# Antibody Fv variants against a bacterial response regulator

The target is a bacterial response regulator: MEQVLLFSNSRKVFEVTNAITLGEYKLSWCTYDLLKENQYPHSDIIIMHFDKKMTKDGTFESIIKVKGRLGHTIPILALIEEGNPQDIFSILNAGAYDYLEKTDDIQKYRKKIDELALWNWYLKHSDQKNSSDD

The starting Fv, with VH and VL each numbered sequentially: VH: EVQLVESGGGLVQPGGSLKLSCAASGFTFSNSEINWVRQAPGKGLEWVAEIESKAVNYDTYYADSVKDRFTISRDDSKNTAYLQMNNLKTEDTAVYYCARVNYQQTTYDSYWGQGTLVTVSS VL: QTVVTQEPSLTVSPGGTVTLTCGSSTGDVGLVYFANWVQQKPGQAPRGLIGSTINRFSGTPARFSGSLLGGKAALTLSGVQPEDEAEYYCLLTRQGLDVFGGGTKLTVL

Folding the sequences together gives this model.
Amino acid sequence: MEQVLLFSNSRKVFEVTNAITLGEYKLSWCTYDLLKENQYPHSDIIIMHFDKKMTKDGTFESIIKVKGRLGHTIPILALIEEGNPQDIFSILNAGAYDYLEKTDDIQKYRKKIDELALWNWYLKHSDQKNSSDD
Amino acid sequence: EVQLVESGGGLVQPGGSLKLSCAASGFTFSNSEINWVRQAPGKGLEWVAEIESKAVNYDTYYADSVKDRFTISRDDSKNTAYLQMNNLKTEDTAVYYCARVNYQQTTYDSYWGQGTLVTVSS
Amino acid sequence: QTVVTQEPSLTVSPGGTVTLTCGSSTGDVGLVYFANWVQQKPGQAPRGLIGSTINRFSGTPARFSGSLLGGKAALTLSGVQPEDEAEYYCLLTRQGLDVFGGGTKLTVL
């Protein structure tokens, strides 16, 4: 079962994410205090929720920190509240794979998670061509 | 190594008040939600109240049966949660447990205290 | 008012398999609620077994598994041991609304 890590300070976002991942992914929830202290598990897919204040304060450093620790290929889905085009550009430029502005369309949210899982599958099978395993 | 220790239980008359304490050790208290759960003699468990961590704005939640009479609080500098119980009724008689019962962290951990007895009787 | 329903009692032989269920009339587990499972042996404090419907807490034996079953939470014990004789409570959680079921008394004969 593929592991998903949610960074969020919102219980509501956790509950939505848990509902759509249950049975398909193993979900872990961290607040941003734990991100700052590097106290979070290894995971296959990262979801980073930025509330209005965080979006205003900047998202680039948090994304870079996660990719620096977990690897530059780790897929990050950014959930961004009230972001303008500049905010979205900054998130993608920092290396997030994709973004979503609202979590209330649960089919779209789940589909975005599944796309990150598919990307991970591609990366693992692309890396296998460099393996000595025949 | 992980402990939750409840205290402050006792005998009180209807209409009285008590304040329960839950002292925590052996884990990072400030990152955890904390719950109070009670059990009347010979009965099942009843959830009473919850307080979230600082990162989740210390949000509080109450069962309808205790709303407006009970107040949950915490002091992260003392690793302690509290339950202020006012206007106590005979149906509040129970063992009160302090617990972490919800999954809200990176680790799958659950902790329960041994409980403190509250008896509301005239 | 939310009512959480569990089987009042179940019996299983040592080494057998048993499944406990937990549901609510006000919504499905997995969509509206997520579930925690709590064990309590006579004269003892409760012990958490399963959180977020499927996740074993640290120290929970592997013979305990949580799952969804037709809009209900399910706790399955495979290879039941005599020490598993206990009362099992389900706690359903939604946006700070937490409600325990009445508990299931599991007898191991």

All structures and outcomes here are computed predictions, and none has been tested in the laboratory.

## Round 1: VH E52R

What happens when VH Glu52, in CDR-H2, becomes arginine?

Prediction: Modelled binding is greatly reduced. Glu52 forms a salt bridge with target Arg11, whereas the variant cannot be placed reliably on the target. Reversing the charge probably turns an attraction into a repulsion. The starting design remains the reference, the best design so far.

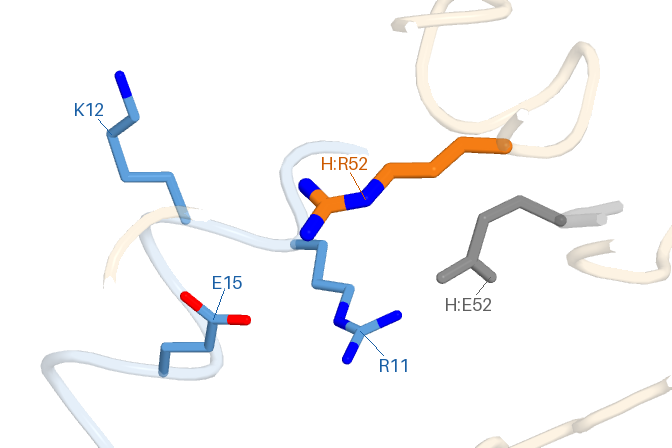
VH E52R, with the old side chain in gray, the new one in orange, and target Arg11, Lys12 and Glu15 in blue. Here and below, any dashes link polar atoms that lie close in one sampled model; the description keeps to bonds found in a majority of the models.

## Round 2: VL Q95I

How does isoleucine fare in place of VL Gln95, in CDR-L3?

Prediction: It comes out far behind. Gln95 hydrogen-bonds through its backbone to target Glu15, and with isoleucine no dependable binding arrangement emerges. Isoleucine branches right next to the backbone, so it may disturb the loop shape that this bond requires. Glutamine stays.

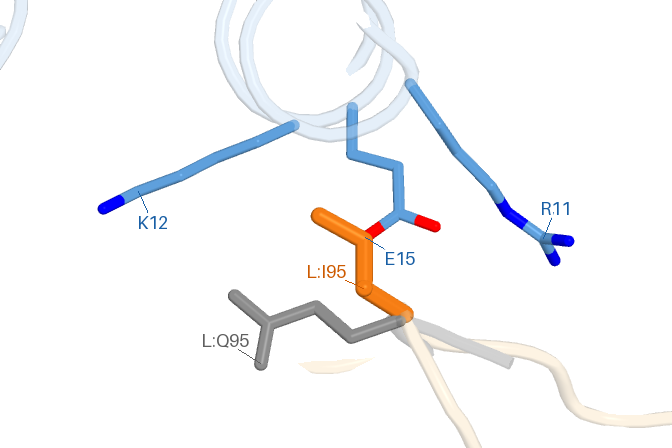
VL Q95I, overlaid on the reference pose, beside target Arg11, Lys12 and Glu15.

## Round 3: VL F34M

What follows from exchanging VL Phe34, in CDR-L1, for methionine?

Prediction: The modelled interface improves greatly. Phenylalanine rests against target Phe14 and Glu15, and methionine keeps both contacts while reaching Asn18 on the same helix. Elsewhere, VH Glu33 gains a salt bridge to target Arg11, and VH Gln104 gains hydrogen bonds to the backbone and side chain of target Thr31.

A flexible side chain may fit this helix better than a rigid ring, letting the whole Fv settle. This variant becomes the reference.

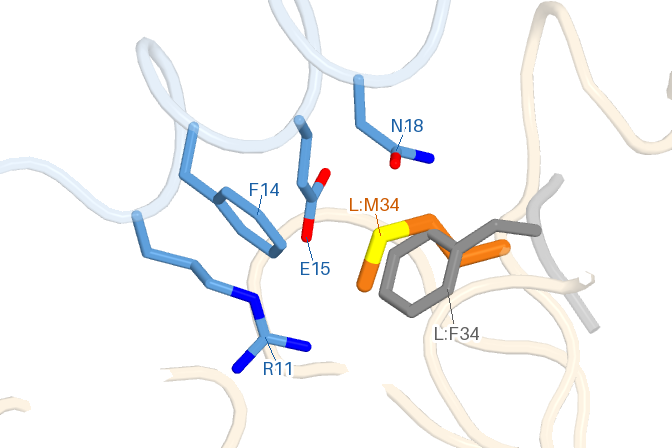
VL F34M with target Arg11, Phe14, Glu15 and Asn18.

## Round 4: VH A55R + VH T106I

What if VH Ala55 in CDR-H2 becomes arginine while VH Thr106 in CDR-H3 becomes isoleucine?

Prediction: The pair is expected to weaken binding. Arg55 keeps alanine's contact with target Thr31, reaches Leu34 and forms a salt bridge with Asp33. Ile106 touches target Pro41, as threonine does.

However, VH Gln104 loses its bond to the target Thr31 backbone, and VH Gln105 leaves target Leu34. These losses may outweigh the new salt bridge, though neither change can be blamed alone. Both are dropped.

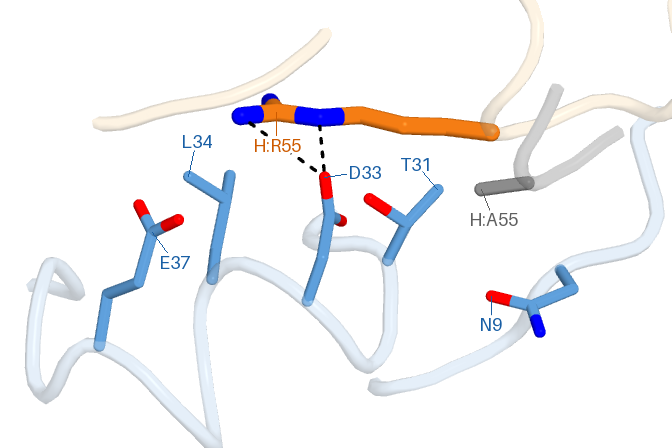
VH A55R with target Asn9, Thr31, Asp33, Leu34 and Glu37.

## Round 5: VL G30E

What does glutamate do in place of VL Gly30, in CDR-L1?

Prediction: Computed binding is reduced. Glycine only grazes target Ala19 and Leu22, and glutamate finds no lasting partner, so the contacts explain little. The loop may depend on backbone angles that glycine adopts most easily. Gly30 is retained.

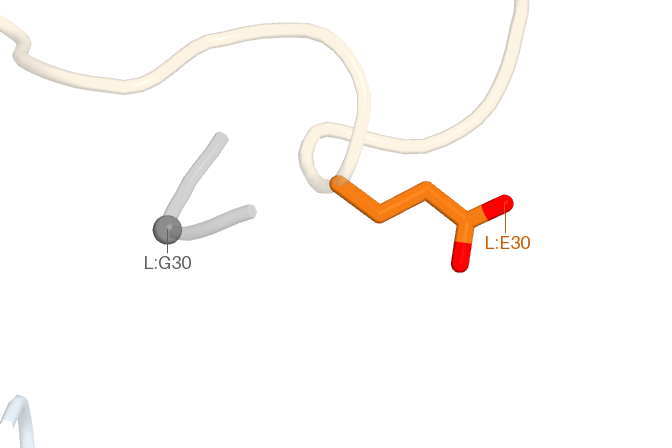
VL G30E, with the reference binder overlaid on the new pose and no target residue near enough to draw.

## Round 6: VH T106Y + VL M34H

How does tyrosine at VH 106 combine with histidine at VL 34?

Prediction: The modelled interface deteriorates sharply. Where Thr106 touches target Pro41, Tyr106 also covers Cys30, Gln39 and Tyr40 and makes a backbone-to-backbone hydrogen bond with Trp29. His34, though, only brushes target Phe14, Glu15 and Asn18, against which methionine sits closely.

Looser packing on the helix is a plausible cause, but neither change is tested alone. The reference stands.

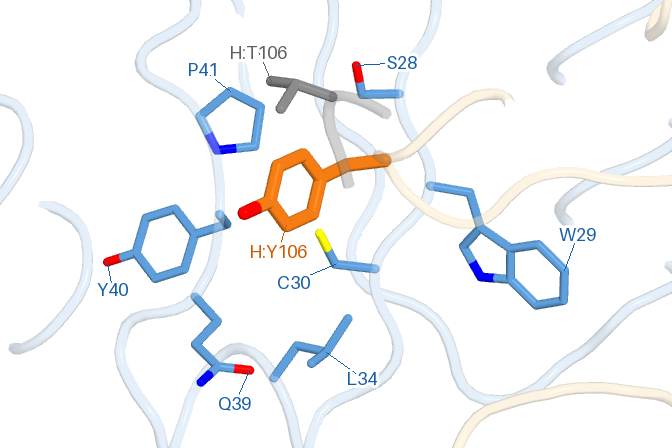
VH T106Y with target Ser28, Trp29, Cys30, Leu34, Gln39, Tyr40 and Pro41.

## Round 7: VL S52Y

What is the effect of turning VL Ser52, in CDR-L2, into tyrosine?

Prediction: Binding is expected to be much weaker. Serine lightly touches target Phe14, Asn18 and Leu22, while tyrosine leans on Phe14. VH Tyr108 gains a hydrogen bond to target Ser28, but VH Gln104 loses its bond to the target Thr31 backbone. These effects on the other chain suggest that the large ring shifts the Fv. Serine stays.

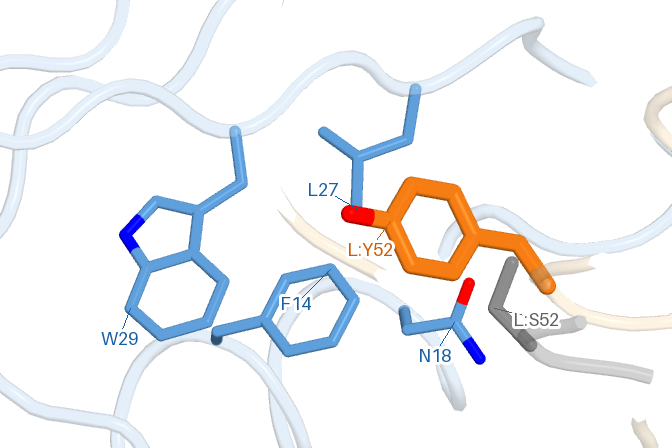
VL S52Y with target Phe14, Asn18, Leu27 and Trp29.

## Round 8: VH A55K

How does the design respond to lysine at VH 55?

Prediction: It falls far behind the reference. Alanine sits against target Thr31, and the lysine variant has no trustworthy pose from which to read contacts. Together with round 4, this suggests that long, positive side chains suit the site poorly, despite the nearby target Asp33. Lysine is not kept.

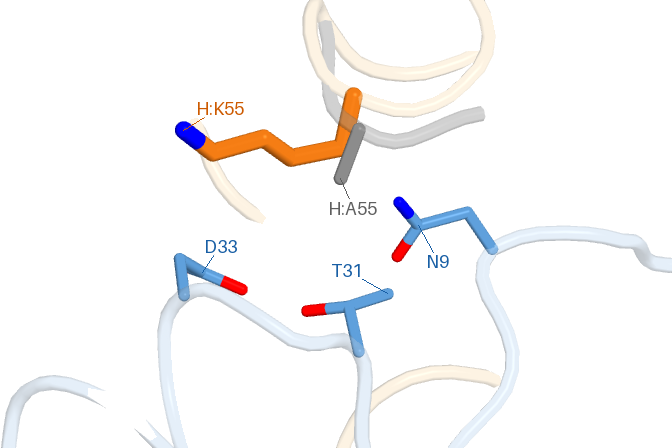
VH A55K with target Asn9, Thr31 and Asp33.

## Round 9: VH Q104T

What happens when threonine replaces VH Gln104, in CDR-H3?

Prediction: Modelled binding drops steeply. Gln104 lies against target Trp29 and Leu34 and hydrogen-bonds to both the backbone and side chain of Thr31. With threonine, the placement of the Fv becomes uncertain. Although also polar, threonine is probably too short to stand in for the glutamine amide. Gln104 remains.

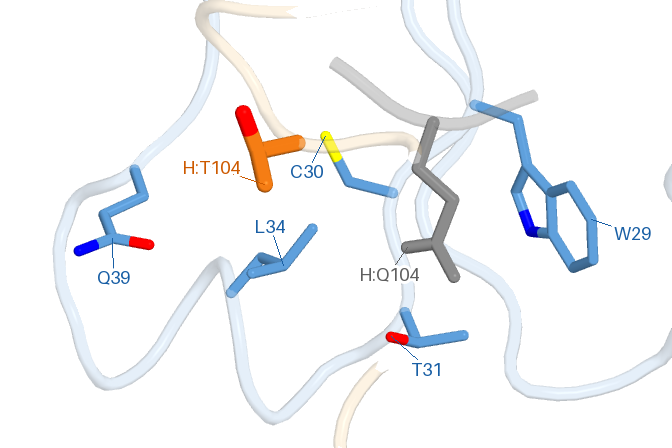
VH Q104T, overlaid on the reference pose, with target Trp29, Cys30, Thr31, Leu34 and Gln39.

## Round 10: VH A55S

How does serine compare with alanine at VH 55?

Prediction: Computed binding is essentially unchanged. Serine keeps the contact with target Thr31 and adds a hydrogen bond to it. A hydroxyl gives up bonds to water when it joins an interface, which may cancel the gain. The reference keeps alanine.

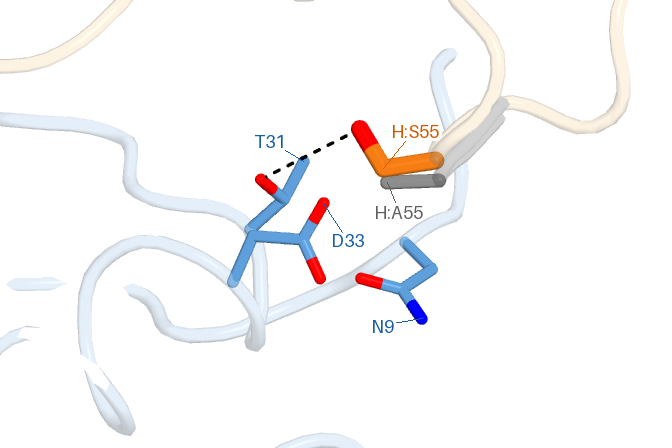
VH A55S with target Asn9, Thr31 and Asp33.

## Round 11: VL G30R + VL L31V

What comes of placing arginine at VL 30 and valine at VL 31, both in CDR-L1?

Prediction: The pair comes out behind. Gly30 skims target Ala19 and Leu22, while Arg30 skims only Ala19. Val31, like leucine, makes only glancing contact with target Ala19. Such small differences do not explain the result. A cost of losing glycine would fit round 5, but valine may also contribute. Neither is carried forward.

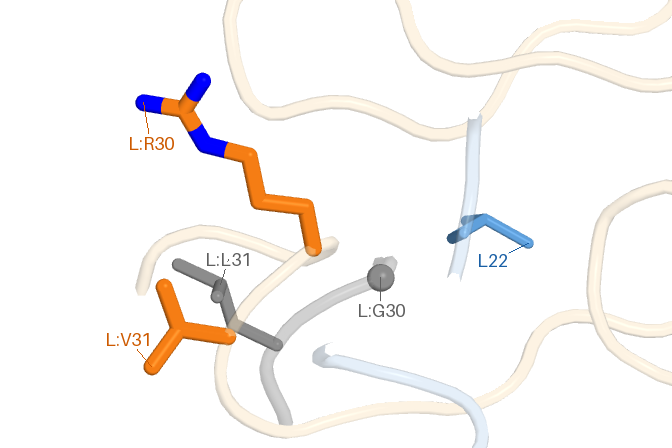
VL G30R + VL L31V with target Leu22.

## Round 12: VH Q105G + VL G30N

What if VH Gln105, in CDR-H3, becomes glycine and VL Gly30 becomes asparagine?

Prediction: The modelled interface deteriorates. Gly105 preserves the backbone-to-backbone bond with target Trp29, but loses glutamine's contact with Leu34 and its hydrogen bond to the Gln39 backbone. Asn30 gives up glycine's faint contacts and makes no steady ones. Either change could be responsible, and both are set aside.

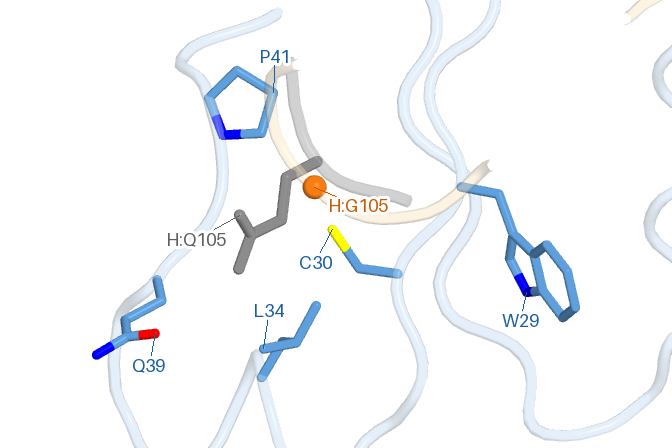
VH Q105G with target Trp29, Cys30, Leu34, Gln39 and Pro41.

## Round 13: VH V56I + VL Q95D

How do isoleucine at VH 56, in CDR-H2, and aspartate at VL 95 fare together?

Prediction: They are expected to strengthen binding. Val56 rests on target Trp29, and the slightly larger isoleucine also reaches Thr31. Asp95 retains the backbone hydrogen bond to target Glu15, although it brings two negative charges close together. VH Tyr108 loses its bond to the target Leu27 backbone.

The added packing may outweigh these costs, but the credit cannot be divided. Both changes enter the reference.

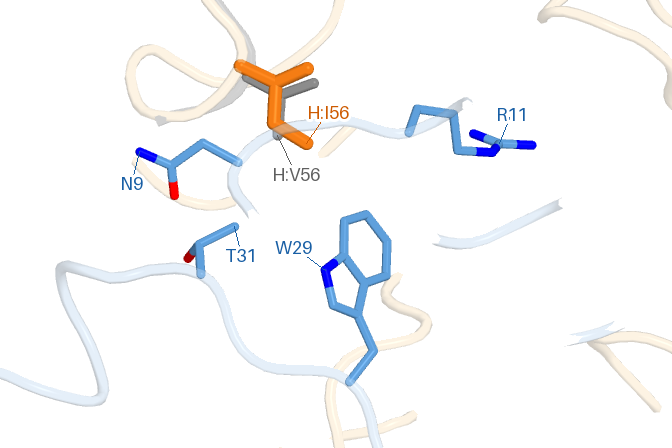
VH V56I with target Asn9, Arg11, Trp29 and Thr31.

## Round 14: VH Q105Y

What does tyrosine do in place of VH Gln105?

Prediction: It comes out ahead. In the current reference, Gln105 touches target Pro41 and bonds backbone to backbone with Trp29. Tyrosine keeps both interactions and extends to target Ser28 and Tyr40, probably because its broad ring covers this surface more fully.

VH Thr106 also gains contact with target Leu34, and the VL Ser52 backbone bonds to target Asn18. Tyr105 joins the reference.

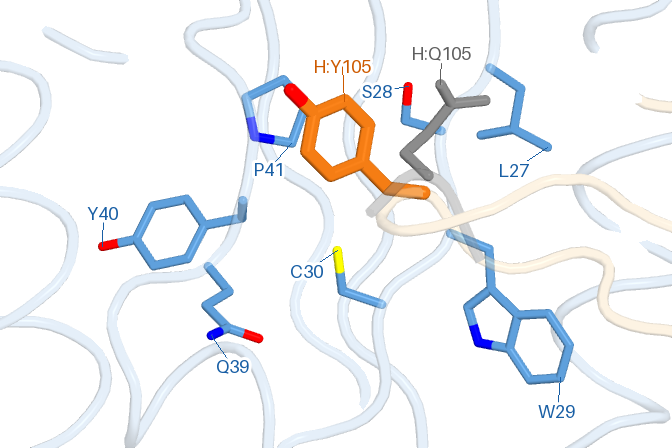
VH Q105Y with target residues including Ser28, Trp29, Tyr40 and Pro41.

## Round 15: VH A55H

Where does histidine at VH 55 leave the design?

Prediction: It finishes about level with the reference. Histidine keeps alanine's contact with target Thr31 and adds Asp33, while VL Thr93 gains a hydrogen bond to target Arg11. The site appears to have room for a ring, but the extra contacts bring no clear benefit. Alanine stays.

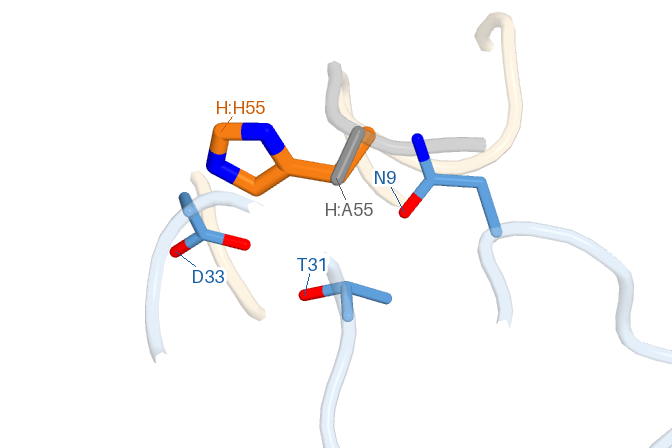
VH A55H with target Asn9, Thr31 and Asp33.

## Round 16: VL D95L

What happens when VL Asp95 becomes leucine?

Prediction: Modelled binding is about the same. Leucine trades contact with target Lys12 for Arg11, removes the like charge beside Glu15 and keeps the backbone bond to it. VL Ser52 loses its bond to target Asn18. That such different side chains fare alike suggests that the backbone matters most here, and leucine lacks isoleucine's branch beside it. Aspartate is retained.

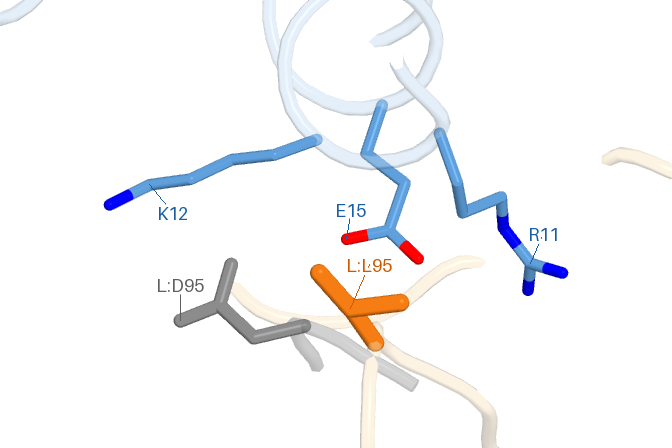
VL D95L with target Arg11, Lys12 and Glu15.

## The resulting design: VH V56I + VH Q105Y + VL F34M + VL Q95D

The round 14 variant is the best overall, far ahead of the start in the prediction and with a confidently modelled interface.

Its sequence is: VH: EVQLVESGGGLVQPGGSLKLSCAASGFTFSNSEINWVRQAPGKGLEWVAEIESKAINYDTYYADSVKDRFTISRDDSKNTAYLQMNNLKTEDTAVYYCARVNYQYTTYDSYWGQGTLVTVSS VL: QTVVTQEPSLTVSPGGTVTLTCGSSTGDVGLVYMANWVQQKPGQAPRGLIGSTINRFSGTPARFSGSLLGGKAALTLSGVQPEDEAEYYCLLTRDGLDVFGGGTKLTVL

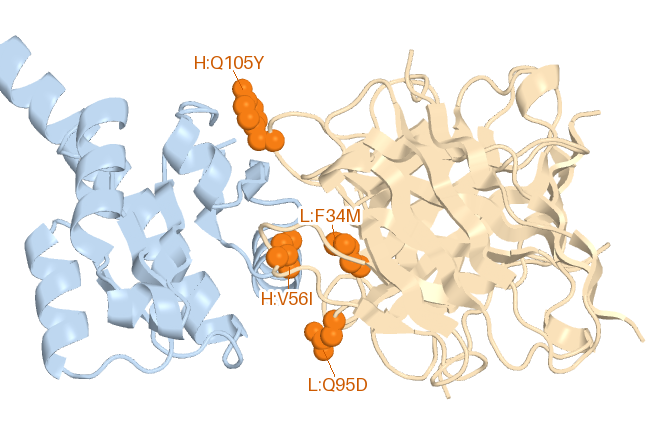
The whole final complex, with the target in pale blue, the binder in pale orange and the side chains that differ from the start as orange spheres.

## What this target wants from a binder

The predictions favor acidic side chains around target Arg11, supplied by VH Glu33, Glu50 and Glu52. Along target Trp29 and Thr31, they favor the long amide of VH Gln104, with VH Tyr105 pairing with the strand and spreading its ring toward target Tyr40 and Pro41. Hydrophobic VH Ile56 fits alongside, although its contribution is never isolated.

On the target helix, flexible VL Met34 is preferred over phenylalanine against Phe14 and Glu15, while VL Thr53, Ile54 and Leu68 cover target Leu22. Small residues do best among those tried at VL Gly30 and Ser52. VL 95 bonds through its backbone and accepts glutamine, aspartate or leucine, and VH 55 accepts alanine, serine or histidine.

The predictions argue against reversing the charge at VH 52, placing a long positive side chain at VH 55, shortening VH 104 to threonine, putting a bulky ring at VL 52 or using isoleucine at VL 95. They also favor judging the interface as a whole, since new contacts at one position can come with losses at another.